The target is the U6 snRNA-associated Sm-like protein LSm1 from Brassicaceae, or possibly one domain of it.

Target sequence: MSWAAPDDIFFSTSLAAYLDKKLLVLLRDGRKLMGLLRSFDQFANAVIEEAYERVIVGDLYCDIPLGLYIIRGENVVLIGELDVEKEELPAQMVQVSEAEIKRAQKAEKEEMLLKGTMRKRMEFLDLD

Starting minibinder, 83 residues: MTLKELVKKFEEKLKGKKLTLEEALSALADFLLKNLSPGSKIKVGAKIKGDEVELKAVDGKDEVKFKIKVDPEKGVEIEIEDN

Predicted complex (target, then binder):
Amino acid sequence: MSWAAPDDIFFSTSLAAYLDKKLLVLLRDGRKLMGLLRSFDQFANAVIEEAYERVIVGDLYCDIPLGLYIIRGENVVLIGELDVEKEELPAQMVQVSEAEIKRAQKAEKEEMLLKGTMRKRMEFLDLD
Amino acid sequence: MTLKELVKKFEEKLKGKKLTLEEALSALADFLLKNLSPGSKIKVGAKIKGDEVELKAVDGKDEVKFKIKVDPEKGVEIEIEDN
């Protein structure tokens, strides 16, 4: 009766341990989501309640509310139970609107291109 | 390349950089995506303990456990658990 479990079974078992926990989820497109895990299925799709995306540019940040959000398992790179409430943000961080953080992201990218020899910290790590 | 070897490569690139915890985790995700085949089914679990993050990465039968410590003065430190 036993047969090799698909990868989805291992992921689903792991997700059961996270039910009703606050999660950090990193997606393949670089988005960072937070929220409460409420359900999941055999394909590792997950429903996150009170979900929000946290965006940080320099000292500016915005938590963009998403409400009830469905994550497709194929897009997930990292899932963790994180206690990242306000204690991970320095006191100097300034909350701004979604429109403002999006403009800040664009400005940061343009500034990096203008400097010619500097890249975002992540791109700089690849130096070749 | 094993996951342990991959994390060691990541450590060499990130060690001492002054990053926030979120930036370090994002860097890890980007690094893994760039260095694994498109068909990889890697999954990473993380748990924060104060100023550390404990991580377990699994890709098929391969796995590695490691810690990322973030210190504003000393930068990122990565500790790979040996089995």
């Amino acid at each position: 009766m036993s047969w090799a479990a698909p990868d989805d079974i291992f992921f689903s078992t792991s997700l059961a341990a996270y039910l009703d926990k606050k999660l950090l989820v990193l997606l393949r497109d670089g988005r960072k989501l937070m929220g409460l895990l409420r359900s999941f299925d055999q394909f590792a799709n997950a429903v996150i309640e009170e979900a929000y995306e946290r965006v940080i540019v320099g000292d500016l940040y915005c938590d963009i509310p998403l409400g009830l959000y469905i994550i497709r398992g194929e897009n997930v790179v990292l899932i963790g139970e994180l206690d990242v409430e306000k204690e991970e943000l320095p006191a100097q961080m300034v909350q701004v609107s979604e429109a403002e953080i999006k403009r800040a992201q664009k400005a940061e990218k343009e500034e990096m291109l203008l400097k010619g020899t500097m890249r975002k910290r992540m791109e700089f790590l690849d130096l070749d | 390349m094993t996951l342990k070897e991959l994390v060691k490569k990541f450590e060499e690139k990130l060690k001492g950089k002054k990053l926030t915890l979120e930036e370090a985790l994002s860097a890890l995700a980007d690094f893994l995506l760039k260095n694994l085949s498109p068909g990889s089914k890697i999954k990473v679990g993380a748990k924060i303990k104060g100023d550390e993050v404990e991580l377990k990465a699994v890709d098929g039968k391969d796995e590695v456990k490691f810690k990322i410590k973030v210190d504003p003065e000393k930068g990122v430190e990565i500790e790979i658990e040996d089995n």

The target site includes a strand running from Val77 to Glu81, helical residues Phe10, Phe11 and Tyr18, and nonpolar Leu24 and Leu26, along with charged residues such as Lys32 and Arg54. All structures and binding effects here are computed, not measured.

The starting binder has no reliably modelled position on the target. Each mutant is made from the running best, and its changes are kept only if the prediction improves.

## Mutant 1: positions 43 and 46

In the binder's first strand, can Lys43 to Val with Ala46 to His be regarded as beneficial for engaging the target?

Result: No, the pair is predicted to be detrimental. Neither design docks convincingly, so contacts cannot explain the difference.

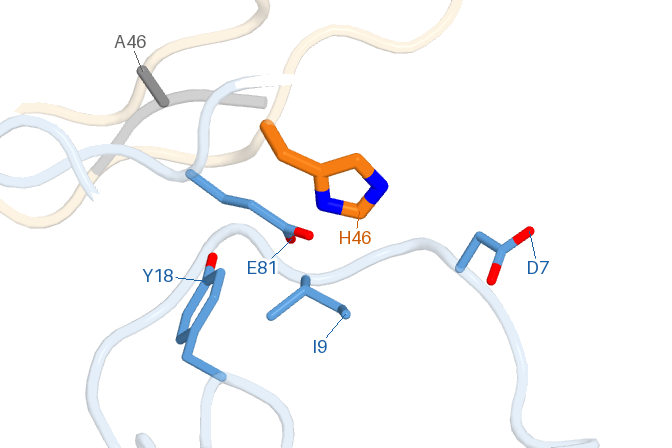
Ala46 to His near target Tyr18 and Glu81, with the old side chain gray, the new one orange and target residues blue. Here and below, any dashes link polar atoms that lie close in one sampled model; some don't hold up in repeat predictions, and the text doesn't count them.

## Mutant 2: helix and strands

The binder takes Glu22 to Gln in its second helix, Gly45 to Leu and Ile48 to Asp in its first strand, and Lys56 to Arg in its second strand. Is it a poorer binder than the running best?

Result: No, it is predicted to bind better, and becomes the running best. A defined complex appears, with Leu45 against target Phe10, Phe11, Tyr18 and Ile79, and Arg56 against Phe10. Gln22 hydrogen-bonds to the target's Asp83 backbone, while Asp48 makes only slight contact. Leucine plausibly fills a hydrophobic patch that glycine cannot, though its contribution is not isolated.

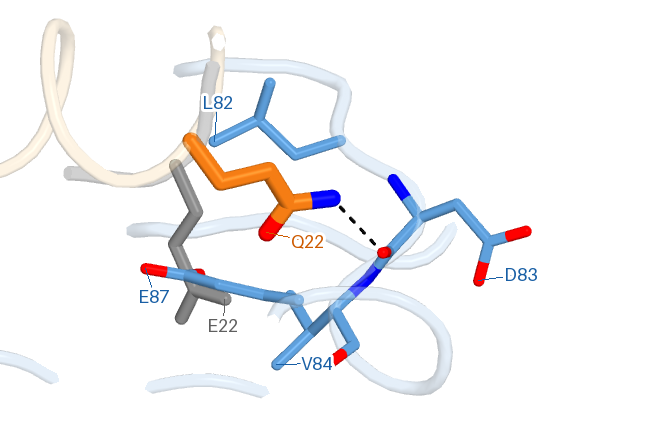
Glu22 to Gln beside target Leu82, Asp83 and Glu87.

## Mutant 3: charge and bulk

Binder Ala29 rests on target Leu26 and Leu45 on the aromatic patch, while Lys41 and Lys47 only brush the target. In the model, do Ala29 to Phe, Lys41 to Glu, Leu45 to Arg and Lys47 to Val tighten or loosen the complex?

Result: They greatly loosen the modelled complex, leaving no dependable placement. Burying arginine's charge among nonpolar side chains is one likely cost.

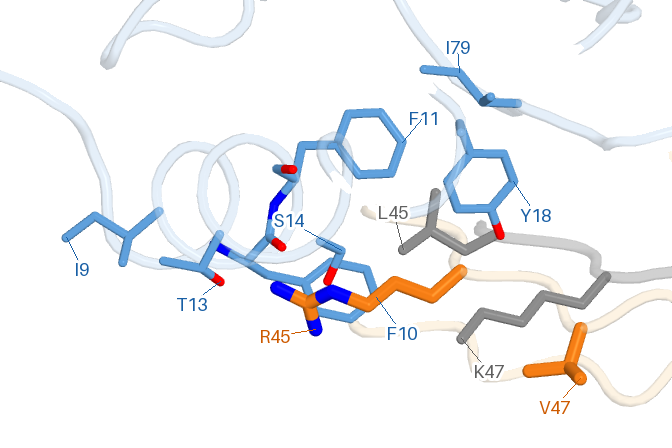
Leu45 to Arg and Lys47 to Val with target Phe10, Phe11, Tyr18 and Ile79.

## Mutant 4: helix, loop and strand

The changes are Gln22 to Met, Leu32 to Trp, Ser40 to Gln and Leu45 to Tyr. Binder Gln22 meets target Leu82 and Glu87, Leu32 grazes target Leu26, and Ser40's backbone hydrogen-bonds to target Arg28. Does this mutant weaken or strengthen the association?

Result: It sharply weakens the predicted association, and the docking becomes uncertain. The larger rings may crowd spaces that accommodate leucine.

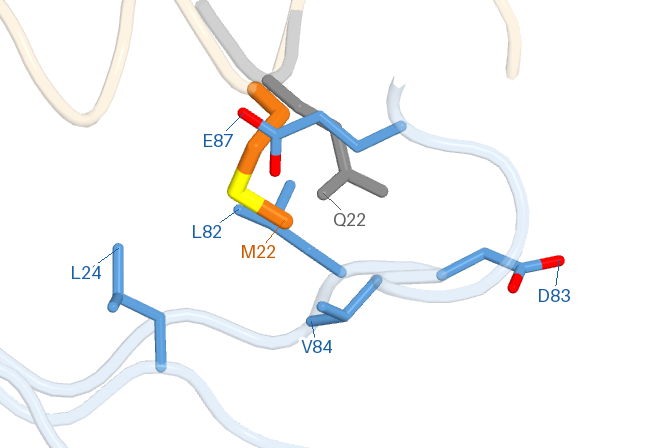
Gln22 to Met near target Leu24, Leu82 and Glu87.

## Mutant 5: positions 25 and 48

Consider Leu25 to Ile with Asp48 to His. Binder Leu25 lies against target Leu24 and Leu78, and Asp48 skims target Glu81 to Asp83. Does the pair raise, lower or preserve binding?

Result: It roughly preserves predicted binding and is not kept. Ile25 retains only a light touch on target Leu24, while His48 hydrogen-bonds to the target's Glu81 backbone. Loss and gain may cancel.

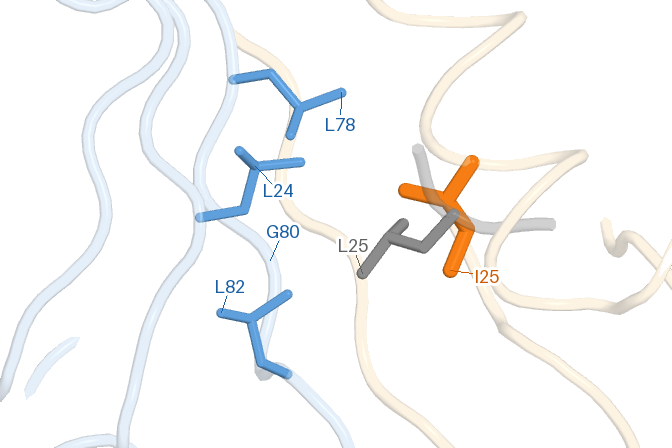
Leu25 to Ile beside target Leu24 and Leu78.

## Mutant 6: positions 45 and 47

Binder Leu45 reaches the target's aromatic patch and Ile79, and Lys47 lightly contacts target Tyr18 and Glu81. Is binding better after Leu45 to Ile and Lys47 to Met, or not?

Result: It is not; predicted binding is worse. Ile45 keeps the aromatic contacts but trades target Ile79 for Ser14, and Met47 only grazes Tyr18. Although binder Leu32 gains packing against target Val77, leucine's shape or lysine's charge seems to matter more.

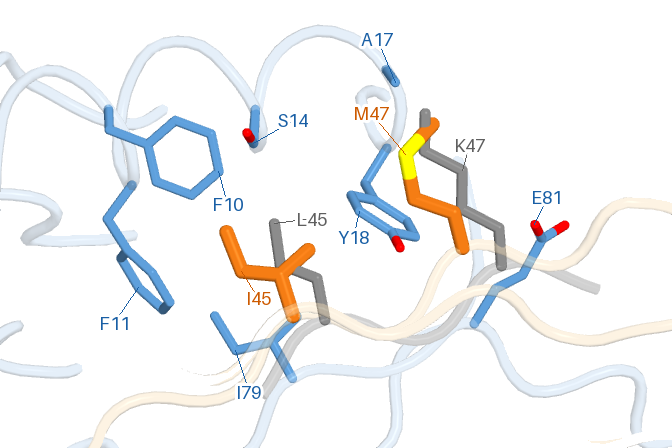
Leu45 to Ile and Lys47 to Met with target Phe10, Ser14, Tyr18 and Ile79.

## Mutant 7: acidic and nonpolar residues

Binder Gln22 and Asp48 lie by target Leu82, Ser40 by target Arg28, and Leu45 in the aromatic patch. Can Gln22 to Glu, Ser40 to Glu, Leu45 to Phe and Asp48 to Ile be regarded as beneficial?

Result: No, together they are predicted to be detrimental. No clear binding arrangement survives. Phenylalanine may be too bulky at 45, but blame cannot be assigned to any one change.

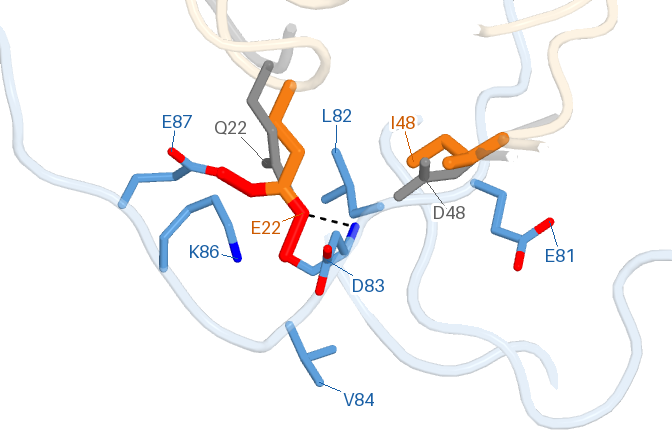
Gln22 to Glu and Asp48 to Ile near target Glu81, Leu82, Asp83 and Glu87.

## Mutant 8: rings and an arginine

This mutant carries Leu32 to Tyr, Ile42 to Pro, Leu45 to Phe and Lys47 to Arg. Binder Ile42 makes a backbone hydrogen bond to target Arg28, while Leu32 and Lys47 make glancing contacts. Is it a poorer binder than the running best?

Result: Yes, it is predicted to be poorer, with no settled position. Proline could distort the loop, and phenylalanine at 45 is again suspect.

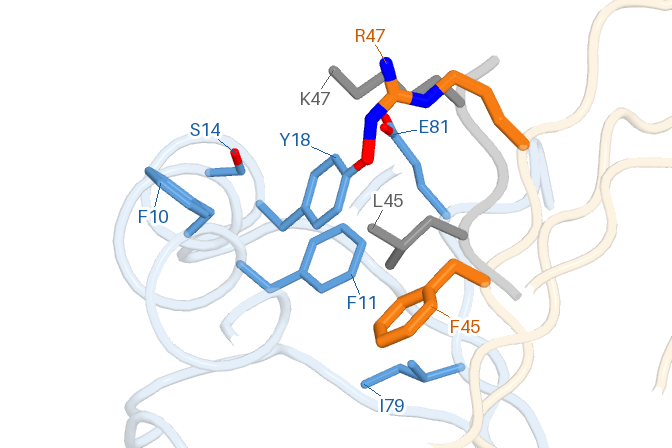
Leu45 to Phe and Lys47 to Arg with target Phe10, Phe11, Tyr18 and Glu81.

## Mutant 9: the strand backbone

Binder Ser26 brushes target Lys32, Lys43 and Leu45 touch target Phe11, and Ala46 pairs its backbone with target Ile79 and Glu81. Do Ser26 to Asp, Lys43 to Met, Leu45 to Pro and Ala46 to Pro tighten or loosen the modelled complex?

Result: They loosen it severely, and the model cannot place the binder reliably. Proline lacks a backbone amide hydrogen and fits strands poorly, so it probably breaks the pairing.

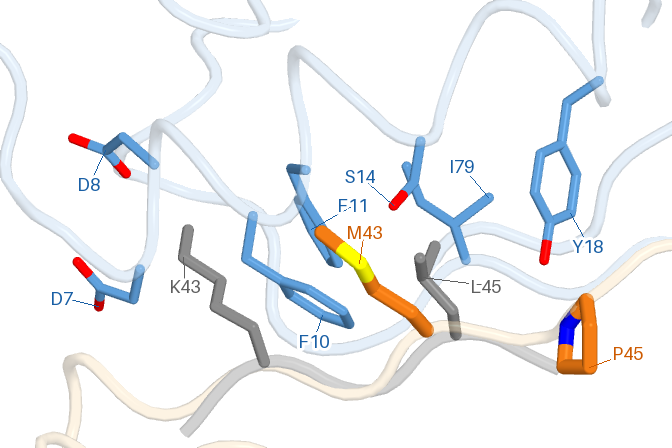
Lys43 to Met and Leu45 to Pro near target Asp8, Phe11 and Ile79.

## Mutant 10: around the first strand

The changes are Leu33 to Val, Ile42 to Val, Lys47 to Leu and Asp48 to Tyr. Binder Leu33 sits against target Leu26 and Gly30, Ile42 bonds to target Arg28, and the others skim target Glu81. Does the association weaken or strengthen?

Result: It is predicted to weaken, and the interface becomes ill-defined. A shorter side chain at 33 may lose helix packing, among other possible causes.

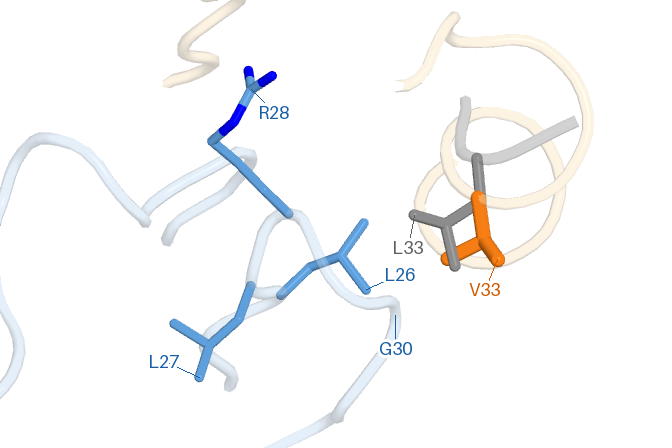
Leu33 to Val beside target Leu26 and Gly30.

## Mutant 11: position 26

Consider Ser26 to Asn, where the binder's second helix just reaches target Lys32. Does it raise, lower or preserve binding?

Result: Predicted binding is about preserved, and serine stays. Asparagine touches target Lys32 just as lightly, so this polar exchange apparently adds nothing.

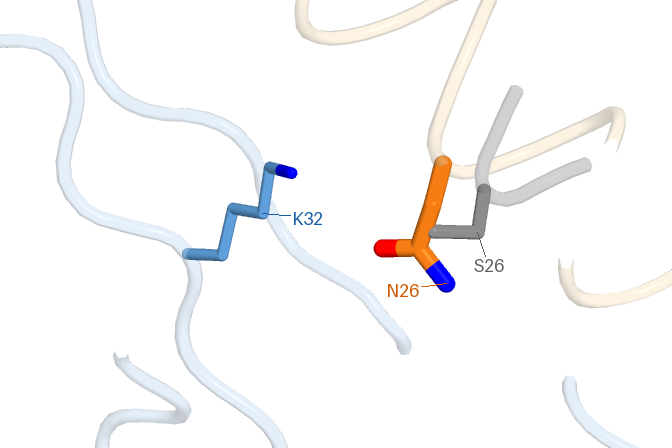
Ser26 to Asn beside target Lys32.

## Mutant 12: position 43

Binder Lys43 lies along target Phe11 and hydrogen-bonds to the backbone of Gly73 and Val76, though it is near the target's positive Arg28. Is binding better after Lys43 to Trp, or not?

Result: Predicted binding is far worse. This change alone leaves the binder without a credible placement. A rigid indole probably cannot replace a slender chain that both packs and donates hydrogen bonds at its tip.

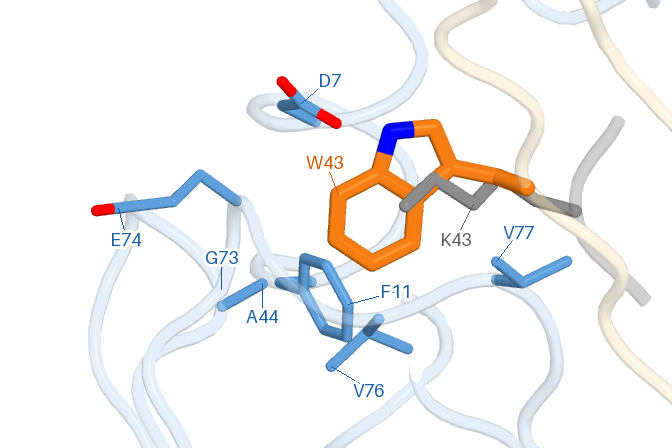
Lys43 to Trp with target Phe11, Gly73 and Val76.

## Mutant 13: position 58

Val58, in the binder's second strand, contacts target Phe10. Can Val58 to Lys be regarded as beneficial?

Result: Yes, it is predicted to be beneficial and is carried forward. Lys58 still lies against target Phe10, and binder Arg56 gains a hydrogen bond to target Ser14. Lysine's hydrocarbon stem seems to retain the packing while allowing its neighbour a better position.

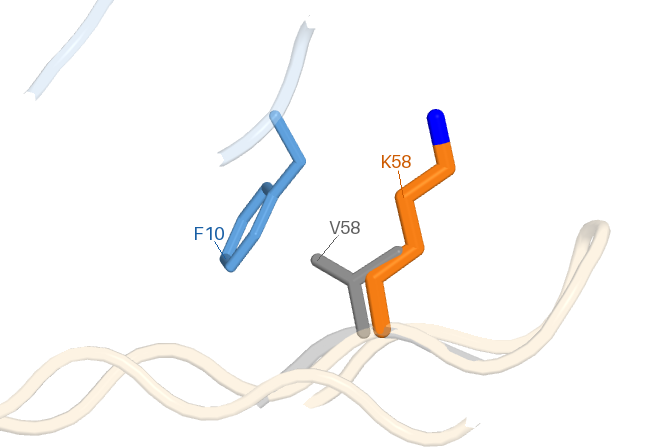
Val58 to Lys beside target Phe10.

## Mutant 14: charges on helix and strand

Binder Ala29 and Leu32 now both contact target Leu26, and Ser40 bonds to target Arg28. Lys47 lies on target Tyr18, hydrogen-bonds to Ala17's backbone and forms a salt bridge with Glu81. Do Ala29 to Lys, Leu32 to Phe, Ser40 to Gln and Lys47 to Glu make a poorer binder?

Result: Yes, a far poorer one in the prediction, with no trustworthy docking. Reversing the charge at 47 probably turns attraction into repulsion, and lysine at 29 would face a nonpolar surface.

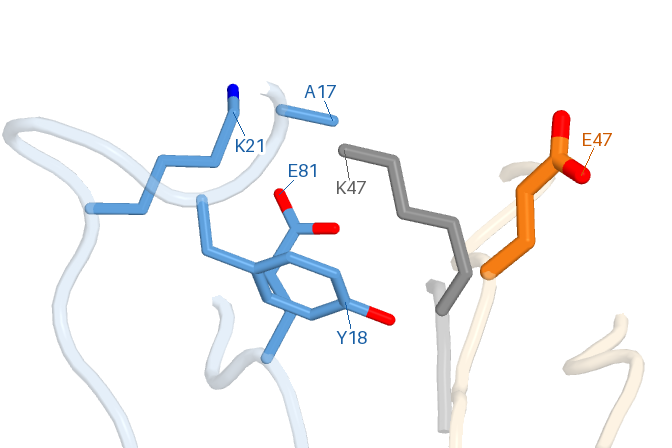
Lys47 to Glu with target Ala17, Tyr18, Lys21 and Glu81.

## Mutant 15: larger side chains

Binder Leu25 contacts target Leu24 and Gly80, Ser26 grazes target Lys32, Val44 pairs with the target strand, and Lys47 bridges to target Glu81. Do Leu25 to Trp, Ser26 to Glu, Val44 to Leu and Lys47 to Tyr tighten or loosen the complex?

Result: They greatly loosen the modelled complex. Leu44 keeps the pairing and Glu26 forms a salt bridge with target Lys32, but Tyr47 retains only the Tyr18 contact. The binder shifts, and its Leu28, Asp30 and Leu33 lose their interactions with target Leu78, Lys32 and Gly30, respectively. Added bulk may be displacing the helix.

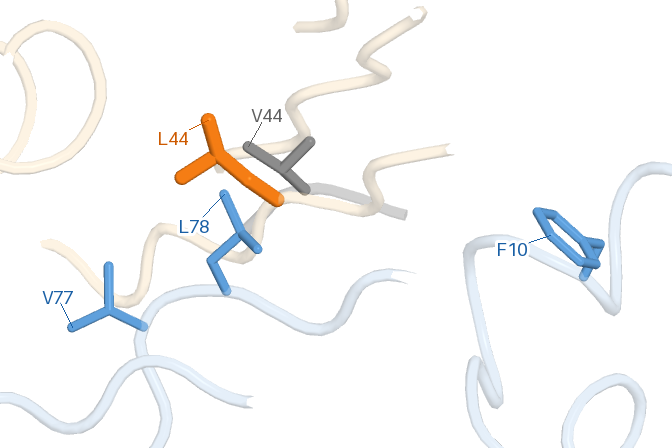
Val44 to Leu near target Phe10, Val77 and Leu78.

## Mutant 16: near and far from the site

Binder Gln22 hydrogen-bonds to the target's Asp83 backbone, Lys41 brushes target Arg28, and Leu14 and Lys69 have no lasting contact. Do Leu14 to Met, Gln22 to Glu, Lys41 to Gly and Lys69 to Arg weaken or strengthen the association?

Result: They strengthen the predicted association, and all are kept. Glu22 forms salt bridges with target Lys32 and Arg54 and rests on Met34, despite the nearby negative Glu87. Binder Leu25 gains target Leu78 and Leu33 trades target Leu26 for Val77, while binder Leu28 and Asp30 lose contacts.

The new charge pairing is the likeliest reason, though it is not isolated. Glu22 was also in the starting design and mutant 7, so its value probably depends on the surrounding interface.

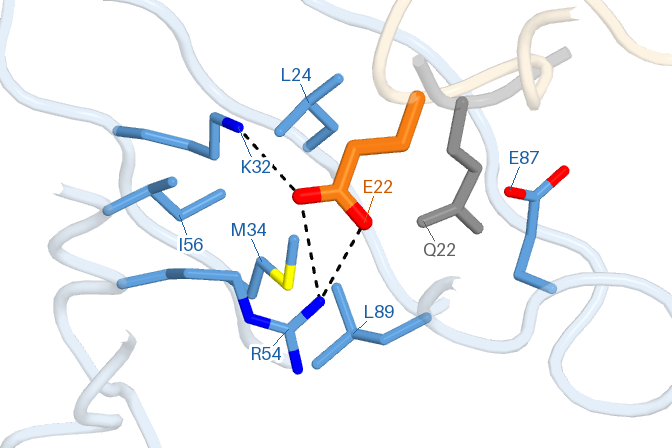
Gln22 to Glu with target Lys32, Met34, Arg54 and Glu87.

## Mutant 17: strand and following loop

Consider Lys43 to Met, Val44 to Ile, Gly50 to Tyr and Asp51 to Phe. Binder Lys43 now has a salt bridge with target Asp8, Val44 lies against target Leu78, and the loop residues have little or no contact. Is binding raised, lowered or preserved?

Result: Predicted binding is lowered greatly, and no firm placement remains. Losing lysine's charged tip is a plausible cause, consistent with every other replacement tried at 43.

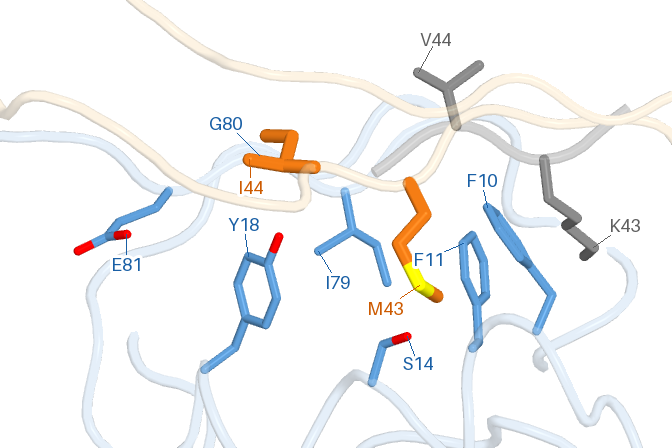
Lys43 to Met and Val44 to Ile near target Phe10, Phe11 and Ile79.

## Mutant 18: positions 26 and 48

Binder Ser26 now hydrogen-bonds to target Lys32, and Asp48 touches target Glu81, close to the negative Asp83. Is binding better after Ser26 to Thr and Asp48 to Ile, or not?

Result: Better, the model predicts, and both changes are kept. Thr26 retains the hydrogen bond and adds packing against target Lys32. Ile48 lies along target Glu81, Leu82 and Asp83, with a backbone hydrogen bond to Glu81, and binder Lys47 gains packing against target Ala17. Closer fit and relief of charge repulsion may both help.

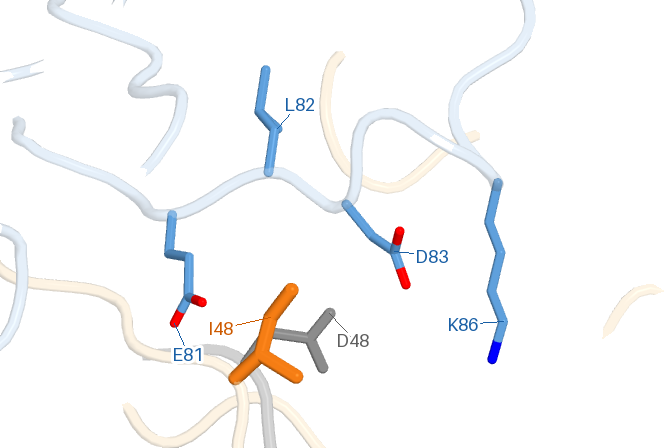
Asp48 to Ile beside target Glu81, Leu82 and Asp83.

## Mutant 19: position 48

Binder Ile48 covers target Glu81 to Asp83. Can Ile48 to Arg be regarded as beneficial?

Result: No, it is predicted to be largely inconsequential, so isoleucine stays. Arg48 gains a salt bridge with target Asp83 but loses Leu82, and binder Ala46 loses its hydrogen bond to target Tyr18. These effects appear to offset each other.

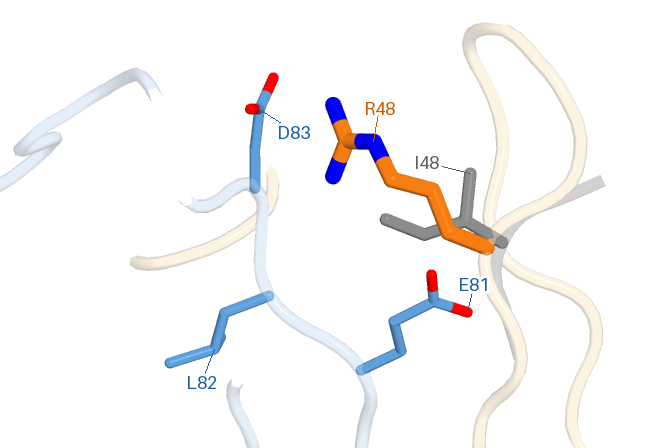
Ile48 to Arg beside target Glu81, Leu82 and Asp83.

## What the target wants

The overall best is mutant 18, predicted to bind far better than the start. It differs by Leu14 to Met, Ser26 to Thr, Lys41 to Gly, Gly45 to Leu, Lys56 to Arg, Val58 to Lys and Lys69 to Arg. Glu22 and Ile48 have returned to their starting identities.

Final sequence: MTLKELVKKFEEKMKGKKLTLEEALTALADFLLKNLSPGSGIKVLAKIKGDEVELRAKDGKDEVKFKIRVDPEKGVEIEIEDN

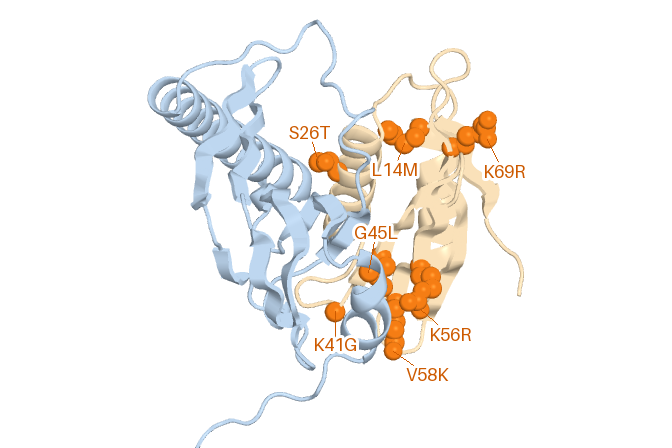
The final complex, with the target pale blue, the binder pale orange and side chains that differ from the start as orange spheres.

The predictions favor a binder strand whose backbone, at Val44 and Ala46, pairs with target Val77, Ile79 and Glu81. Along it, they favor leucine at 45 for the aromatic patch, flanked by lysines at 43 and 47 that lie on rings and reach target Asp8 and Glu81. Position 48 accepts isoleucine or arginine, and the long side chains of binder Arg56 and Lys58 cover target Phe10.

On the binder's helix, the favored pattern is an acid at 22 for target Lys32 and Arg54, a small hydrogen-bonding residue at 26, and modest nonpolar residues at 25, 29 and 33 for target Leu24, Leu26, Val77 and Leu78.

The clearest change to avoid is tryptophan at 43. Judging from combined changes, the predictions also disfavor proline in the pairing strand, replacing Leu45, removing the positive charge at 43 or 47, and crowding the helix face with large rings.